# Mutating a minibinder against a DUF1018 domain-containing protein

The surface covered by this binder was a stretch of helices and loops on a DUF1018 domain-containing protein from Epsilonproteobacteria, mixing aromatic and aliphatic side chains with polar and charged ones. The 80-residue binder lay against it with two helices. All structures and outcomes here are model predictions, and none has been checked by experiment.

Target sequence: MKKNNQALDKYSILIKQILALYYSGCYINNKELQKLAKNIGIETDLTDRETMFKKILTVAIKEQKEVKFFKEISKLLKQRFDEYAKLANDYPNSNQIIKEWMHKLKSTDLLIKQRVAQSLKGRYE

Starting binder: SSSSSSSSSSRKRRSILLTLLELISIWYRMFRRDIKEVLEEYRGDKEVEEIEVKEIFKQFLYWLLSIAGFVARLFKAAKQ

In silico complex, binder last:
């Protein structure tokens, strides 16, 4: 029997890391969260993004869609990484801080992939 | 115009200013979509508009804080 509430607790650090990326990483606003949820078949109301994220993930875990949800987030992080790489060419004086932002994105994406891999292994219960 | 200032110090301050101007331009290019969405897609829903505007403002303040340490490092290096 899967323990959905423990799975949500398992993601708590990841949730905080994703939401703390801000404009110096990838700011995922309320509208974007709603789009991500809709892409995996979850309807949600627009509220503050922390509340929305937790509600979406709770439903995604219950419907066994959490892997799809995190893959949608990973796609956004990769898009932003590529955008920053192009900006580094346009703004050479800011290259160092842009690369710091890109590092945040890459380390967050690696954590997502780690958690997704752990979730898939858990199907052998 | 201060002619007694070191020209090396002036160039470093100008480089920091150019970096700050670049960061403002980057912010505008990366996040103008959030502002556009509030003005165009949430128009007429005052509660959603207020939530999103407050979030954008809060995130801009966090952005300013996140580069404050970078700017401080630039000024510290300029003093060396």
């Amino acid at each position: 029997m899967k323990k959905n509430n423990q799975a949500l607790d398992k993601y708590s650090i990841l949730i905080k890391q994703i939401l703390a990326l801000y404009y110096s990483g990838c700011y995922i606003n309320n509208k974007e969260l709603q789009k991500l949820a809709k892409n995996i078949g979850i309807e949600t109301d627009l509220t503050d993004r922390e509340t929305m994220f937790k509600k979406i993930l709770t439903v995604a875990i219950k419907e066994q869609k959490e892997v799809k949800f995190f893959k949608e987030i990973s796609k956004l992080l990769k898009q932003r990484f590529d955008e920053y790489a192009k900006l580094a060419n346009d703004y050479p004086n800011s290259n160092q801080i842009i690369k710091e932002w890109m590092h945040k994105l890459k380390s967050t994406d690696l954590l997502i992939k780690q958690r997704v891999a752990q979730s898939l292994k858990g199907r052998y219960e | 115009s201060s002619s007694s200032s070191s020209s090396s110090s002036s160039r470093k301050r100008r480089s920091i200013l150019l970096t700050l101007l670049e960061l403002i331009s980057i912010w505008y290019r990366m996040f103008r979509r959030d502002i556009k969405e509030v003005l165009e897609e949430y128009r007429g829903d005052k509660e959603v508009e207020e939530i999103e505007v407050k979030e954008i403002f809060k995130q801009f303040l966090y952005w300013l804080l996140s580069i404050a340490g970078f700017v401080a490092r630039l000024f510290k290096a300029a003093k060396q």

Each step made mutations in the baseline, the best binder found up to that point, and was judged against it.

## Step 1: Y62→W/W63→L

Introducing Y62→W/W63→L decreased the binder's predicted affinity. On the second helix, Y62 had rested against target Y22, while W63 had grazed target W101. The variant could not be placed reliably, so there were no new contacts to show whether the enlarged ring or the lost one was responsible.

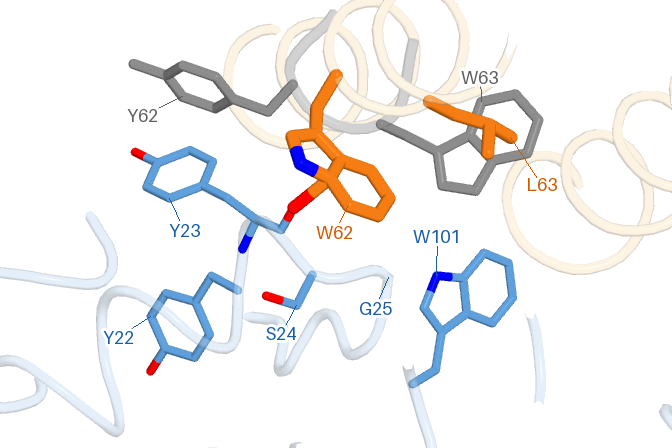
Y62→W/W63→L near target Y22, Y23 and W101, with old side chains in gray, new ones in orange and target residues in blue. Each close-up shows one of several predicted models, with close polar atoms joined by dashes; the discussion ignores those that don't recur across predictions.

## Step 2: I26→T/Q59→K

With I26→T/Q59→K swapped in, the design was predicted to be a much weaker binder. I26, on the first helix, had packed against target Y91 and I98, and Q59, on the second, against target Y22 and Y27. No trustworthy pose emerged. Making either site more polar may have spoiled its packing.

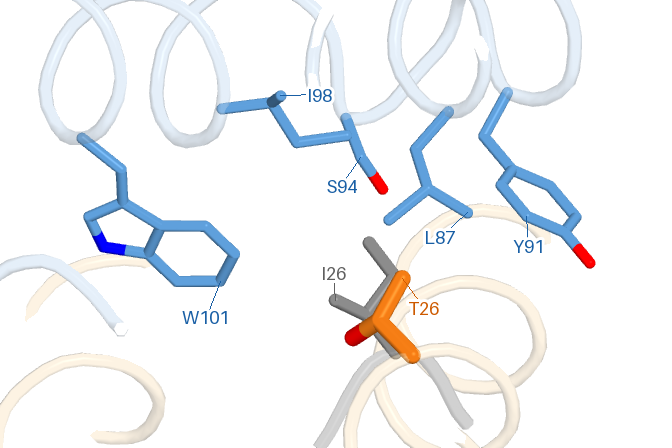
I26→T beside target L87, Y91 and I98.

## Step 3: E22→D/I56→V

The predicted affinity conferred by E22→D/I56→V trailed the baseline's. E22, on the first helix, had hydrogen-bonded to the side chains and backbone of target loop residues N93 and S94. The shorter aspartate kept only its bond to the S94 side chain and its packing on target Y91. V56 also lost isoleucine's light touch on target Y27, so either shortening could have mattered.

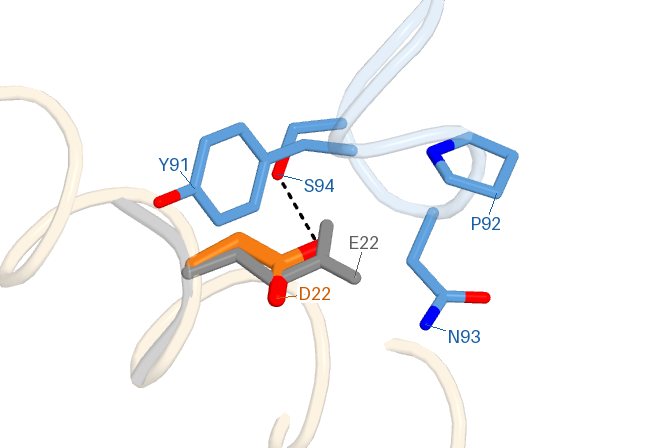
E22→D at the target loop from Y91 to S94.

## Step 4: R29→F/E55→T

The computed effect of R29→F/E55→T on binding was unfavorable. R29, on the first helix, had formed a salt bridge with target D90 and a hydrogen bond with target Y91; phenylalanine made no lasting contact. On the second helix, T55 packed on target Y27 but gave up glutamate's salt bridge to target R49. Losing these charge pairs was a plausible cause.

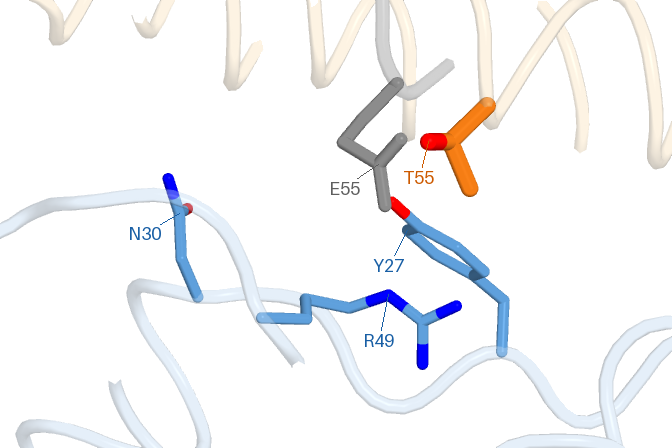
E55→T near target Y27, N30 and R49.

## Step 5: V48→I/I67→V

In the V48→I/I67→V variant, the binder's modelled hold on the target was essentially unchanged. Both sites were on the second helix. I48 turned a glancing contact with target L46 into real packing, while V67 drew back from target I97 and W101. These small shifts either mattered little or cancelled, and neither was kept.

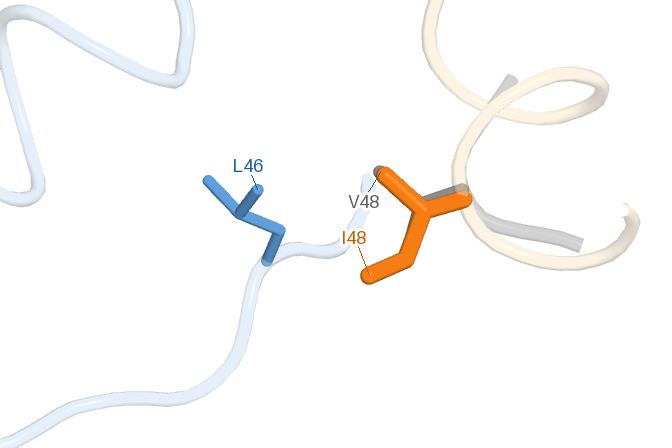
V48→I next to target L46.

## Step 6: I67→A

Introducing I67→A left predicted affinity about where it was. Isoleucine had only brushed target I97 and W101, and alanine still brushed I97. Removing most of the side chain cost little, suggesting that I67 had contributed little. The baseline stayed.

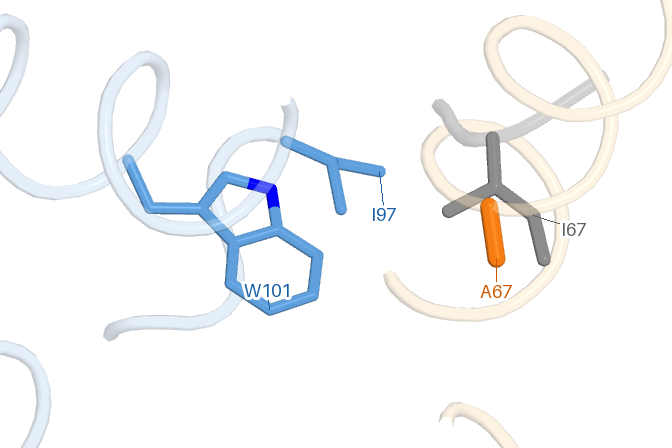
I67→A facing target I97 and W101.

## Step 7: E55→Q

Swapping in E55→Q gave a weaker binder in the prediction. Glutamine is about the size of glutamate but uncharged, and it left target R49 to pack on target N30. With no second mutation involved, this pointed to the value of a negative charge at binder position 55.

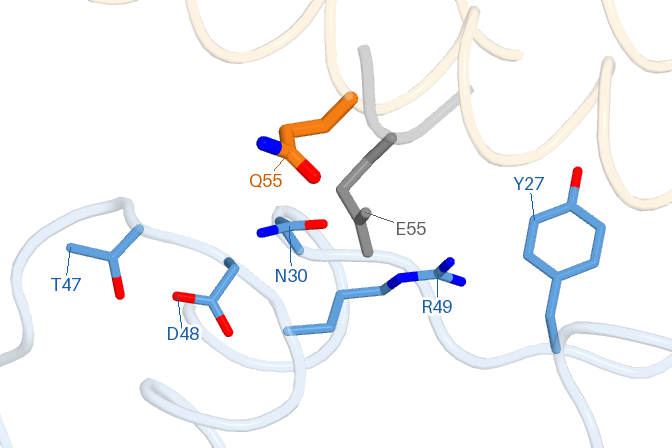
E55→Q near target N30 and R49.

## Step 8: E22→I/Y42→I

The affinity computed for E22→I/Y42→I fell far short of the baseline's. Isoleucine's side chain could not supply E22's hydrogen bonds to target N93 and S94. Y42, in the binder's connecting loop, had lain against target K31 and L46. The variant had no dependable pose, and the two effects could not be separated.

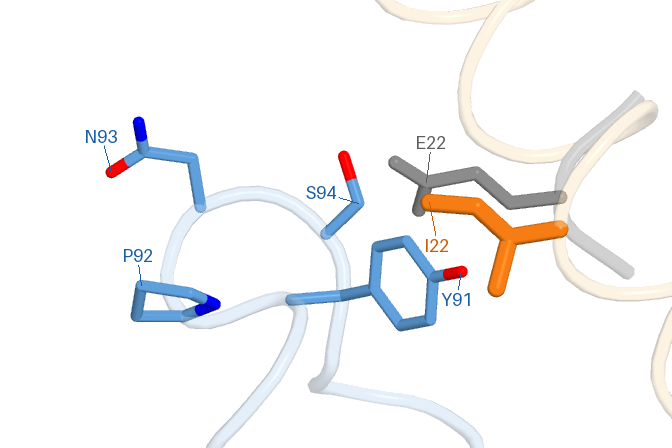
E22→I beside target Y91, N93 and S94.

## Step 9: I67→H

I67→H had an unfavorable effect on predicted binding. Histidine packed on target I97 and W101 and hydrogen-bonded to W101, where isoleucine had hardly reached either. Farther along the helix, however, binder R73 lost its salt bridge to target E100. That loss, or the cost of burying a polar ring, may have outweighed the new contacts.

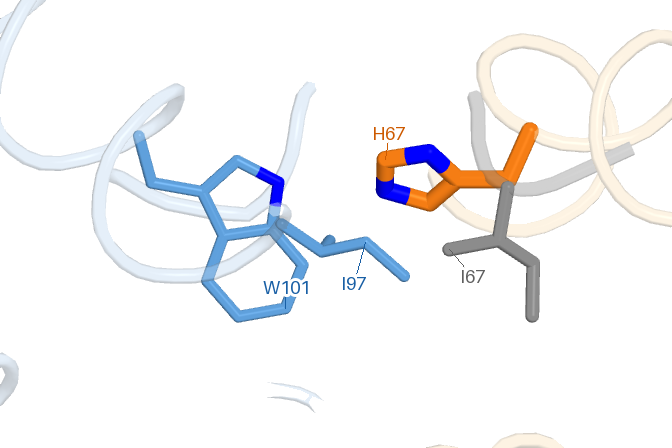
I67→H against target I97 and W101.

## Step 10: E22→D/F31→W

In the E22→D/F31→W variant, the predicted hold on the target was weaker. This time D22 kept most of glutamate's loop contacts, while W31, on the first helix, lost phenylalanine's faint contact with target Y27. Binder S25 lost its hydrogen bond to target Y91, and binder R29 its salt bridge to target D90. As in step 3, aspartate came with a loosened S25, hinting that glutamate's length helped seat this helix.

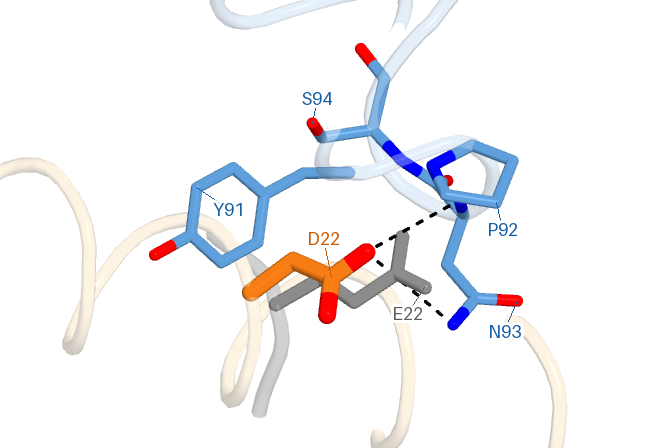
E22→D with target Y91, P92, N93 and S94.

## Step 11: E52→Q

Introducing E52→Q made no clear difference to predicted affinity. E52, on the second helix, had packed on target N30, and glutamine hydrogen-bonded to it instead. With a neutral partner, the charge appeared dispensable. The starting design remained the baseline.

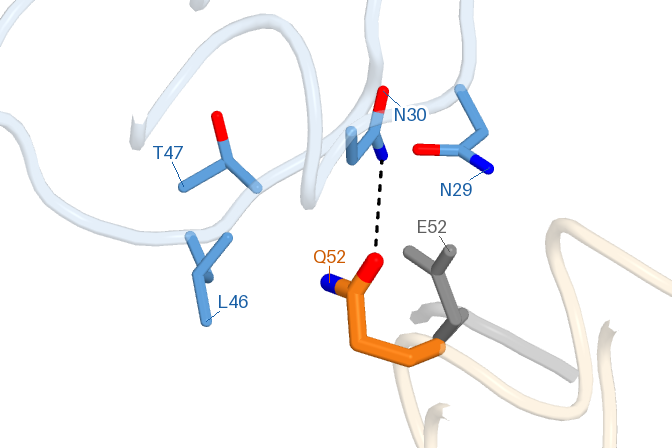
E52→Q near target N29, N30 and L46.

## Step 12: M30→F/Y42→H

With M30→F/Y42→H swapped in, the design was predicted to be a much stronger binder, and it became the baseline. M30, on the first helix, had packed on target Y84 and L87. Phenylalanine kept both and also reached target R80 and E83, whereas H42 lost tyrosine's packing on target K31 and only skimmed L46. A broad, rigid ring covering more of the target helix was a plausible explanation, though neither mutation was tested alone. The gain came despite binder R29 losing its salt bridge to target D90.

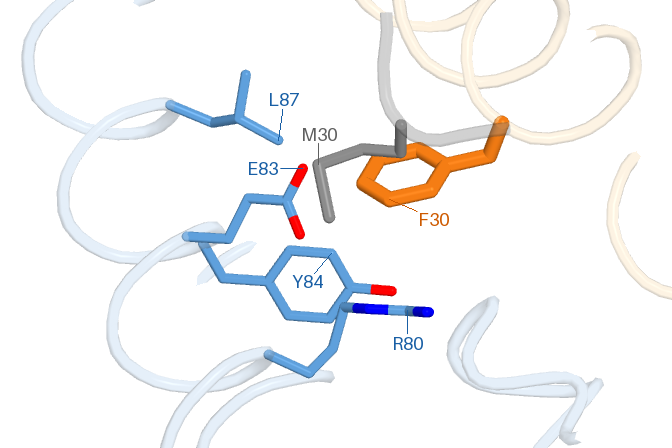
M30→F against target R80, E83, Y84 and L87.

## Step 13: F30→N/I56→T

The predicted affinity conferred by F30→N/I56→T was below the baseline's. The small, polar asparagine retained none of the ring's packing along the target helix. T56 merely exchanged light contacts with target Y27 and N29 for one with R49. This fitted a need for nonpolar bulk at binder position 30, without isolating it.

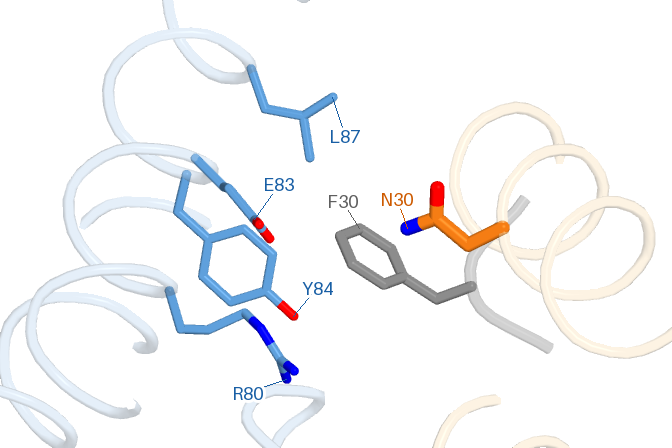
F30→N facing target R80, E83, Y84 and L87.

## Step 14: I26→Q/E41→I

The modelled effect of I26→Q/E41→I on binding was strongly unfavorable. I26 had been packing on target L87 and Y91, while E41, near the end of the first helix, only just reached target K31. No reliable pose was found. As in step 2, a polar residue at binder position 26 accompanied a large loss, though again alongside another mutation.

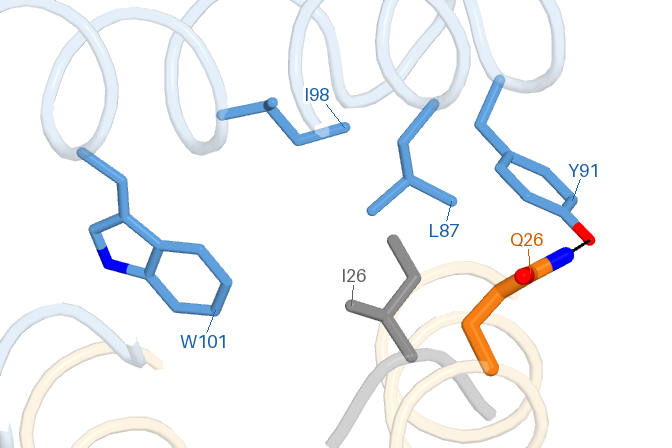
I26→Q near target L87, Y91, I98 and W101.

## Step 15: D34→Y

In the D34→Y variant, the binder's predicted hold was stronger, and the mutation was carried forward. D34, on the first helix, had by now only marginal contact with target Y27 and N29. Tyrosine packed on target E32 and hydrogen-bonded to both E32 and R80. Its reach, and a hydroxyl able to donate and accept hydrogen bonds, probably suited these oppositely charged partners.

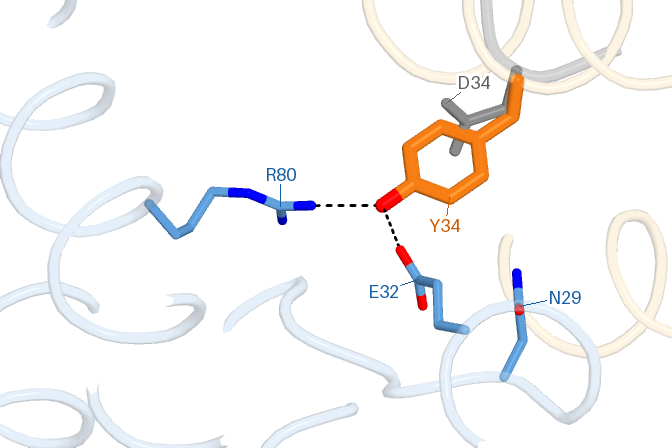
D34→Y near target N29, E32 and R80, with the old binder laid onto the new pose.

## Step 16: E52→Q/F70→R

Introducing E52→Q/F70→R sharply decreased predicted affinity. On the second helix, R70 kept phenylalanine's packing on target I97 and added a salt bridge to target E100. But Q52 gave up a salt bridge to target K31, and binder Y34 lost its hydrogen bonds to target E32 and R80. E52 had lacked that salt bridge in step 11, so the earlier neutral result did not put the blame on R70.

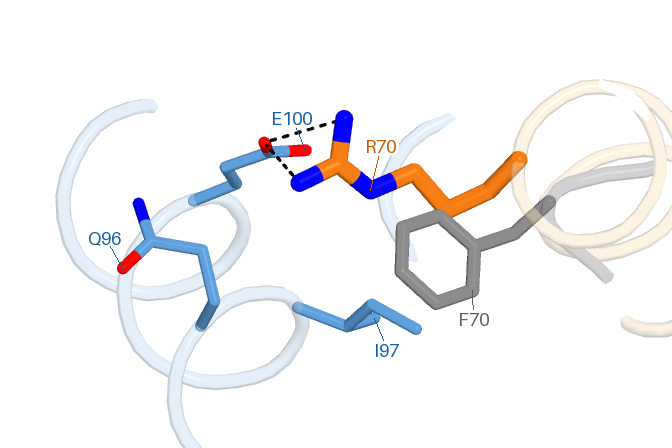
F70→R beside target Q96, I97 and E100.

## Step 17: E55→D/I67→M

Swapping in E55→D/I67→M gave a stronger binder in the prediction, and both mutations joined the baseline. E55 had by now shifted from target R49 to target Y27, N29 and N30. Aspartate kept the charge and the same contacts, including hydrogen bonds to Y27 and the N30 backbone. M67 packed on target W101, which isoleucine had only grazed. A flexible, nonpolar chain may have suited that ring better than histidine did, but the credit belonged to the pair.

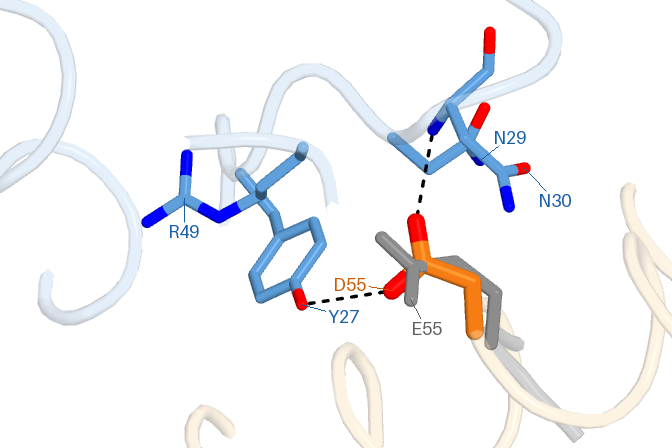
E55→D among target Y27, N29, N30 and R49.

## Step 18: Y34→D

The computed affinity conferred by Y34→D trailed the baseline's. Aspartate packed on and hydrogen-bonded to target Y27, but no longer engaged target E32 or R80. Binder S25 and R29 also lost their hydrogen bonds to target Y91. This reversal supported step 15: tyrosine seemed to make the more useful contacts.

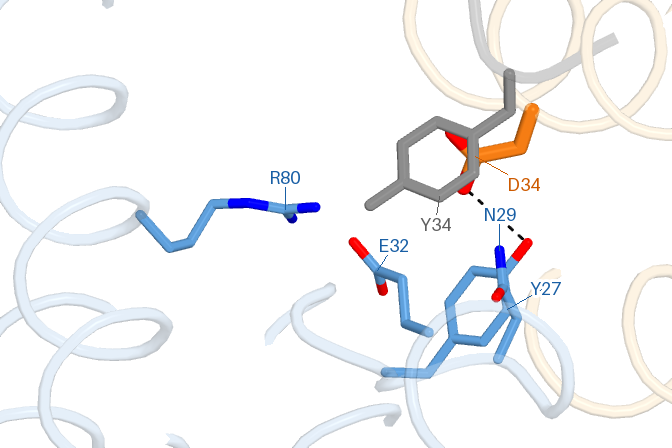
Y34→D near target Y27, E32 and R80.

## Step 19: Y62→K/W63→I

Y62→K/W63→I had a strongly unfavorable effect on predicted binding. Y62 had packed on target Y22 and Y27, and lysine kept only Y22. W63, now settled against target S24, G25, Y84 and W101, gave way to an isoleucine that reached only G25. Binder F30 and Y34 lost contacts too, suggesting that one or both rings helped position the wider interface.

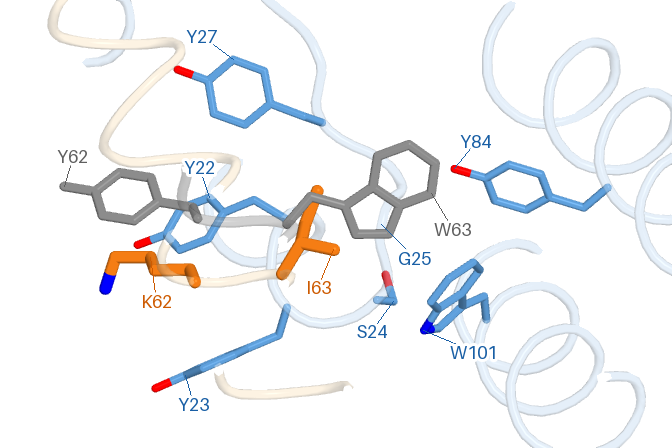
Y62→K/W63→I near target Y22, G25, Y27, Y84 and W101.

## The best design

The best design came from step 17 and carried M30→F/D34→Y/Y42→H/E55→D/I67→M. It was predicted to bind far better than the starting binder, with a confidently modelled interface.

Final binder: SSSSSSSSSSRKRRSILLTLLELISIWYRFFRRYIKEVLEEHRGDKEVEEIEVKDIFKQFLYWLLSMAGFVARLFKAAKQ

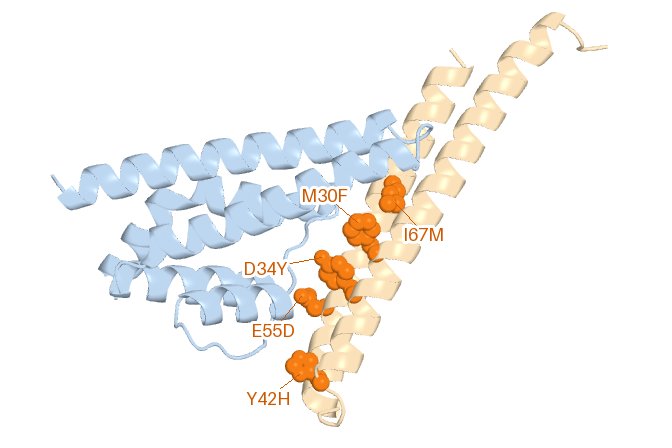
The whole final complex, with the target in pale blue, the binder in pale orange and side chains that differ from the start as orange spheres.

## What this target wants from a binder

On the binder's first helix, the predictions favored glutamate at 22 for the target's N93–S94 loop, a nonpolar residue at 26 against target Y91, and phenylalanine at 30 over target Y84 and L87. Arginine at 29 paired with target D90. Tyrosine at 34, linking target E32 and R80, had the cleanest support, having been tested alone in both directions.

On the second helix, they favored an acid at 55 beside target Y27 and N30, tyrosine and tryptophan at 62 and 63, and possibly methionine at 67 against target W101. Binder R73 paired with target E100.

The predictions argued against neutralizing binder position 55 or placing histidine at 67. Less directly, since these mutations came in pairs, they argued against shortening E22 or making it nonpolar, putting polar residues at 26 or 30, and replacing the rings at 62 and 63. A new hydrogen bond or salt bridge was not enough to improve predicted binding when established contacts were lost elsewhere.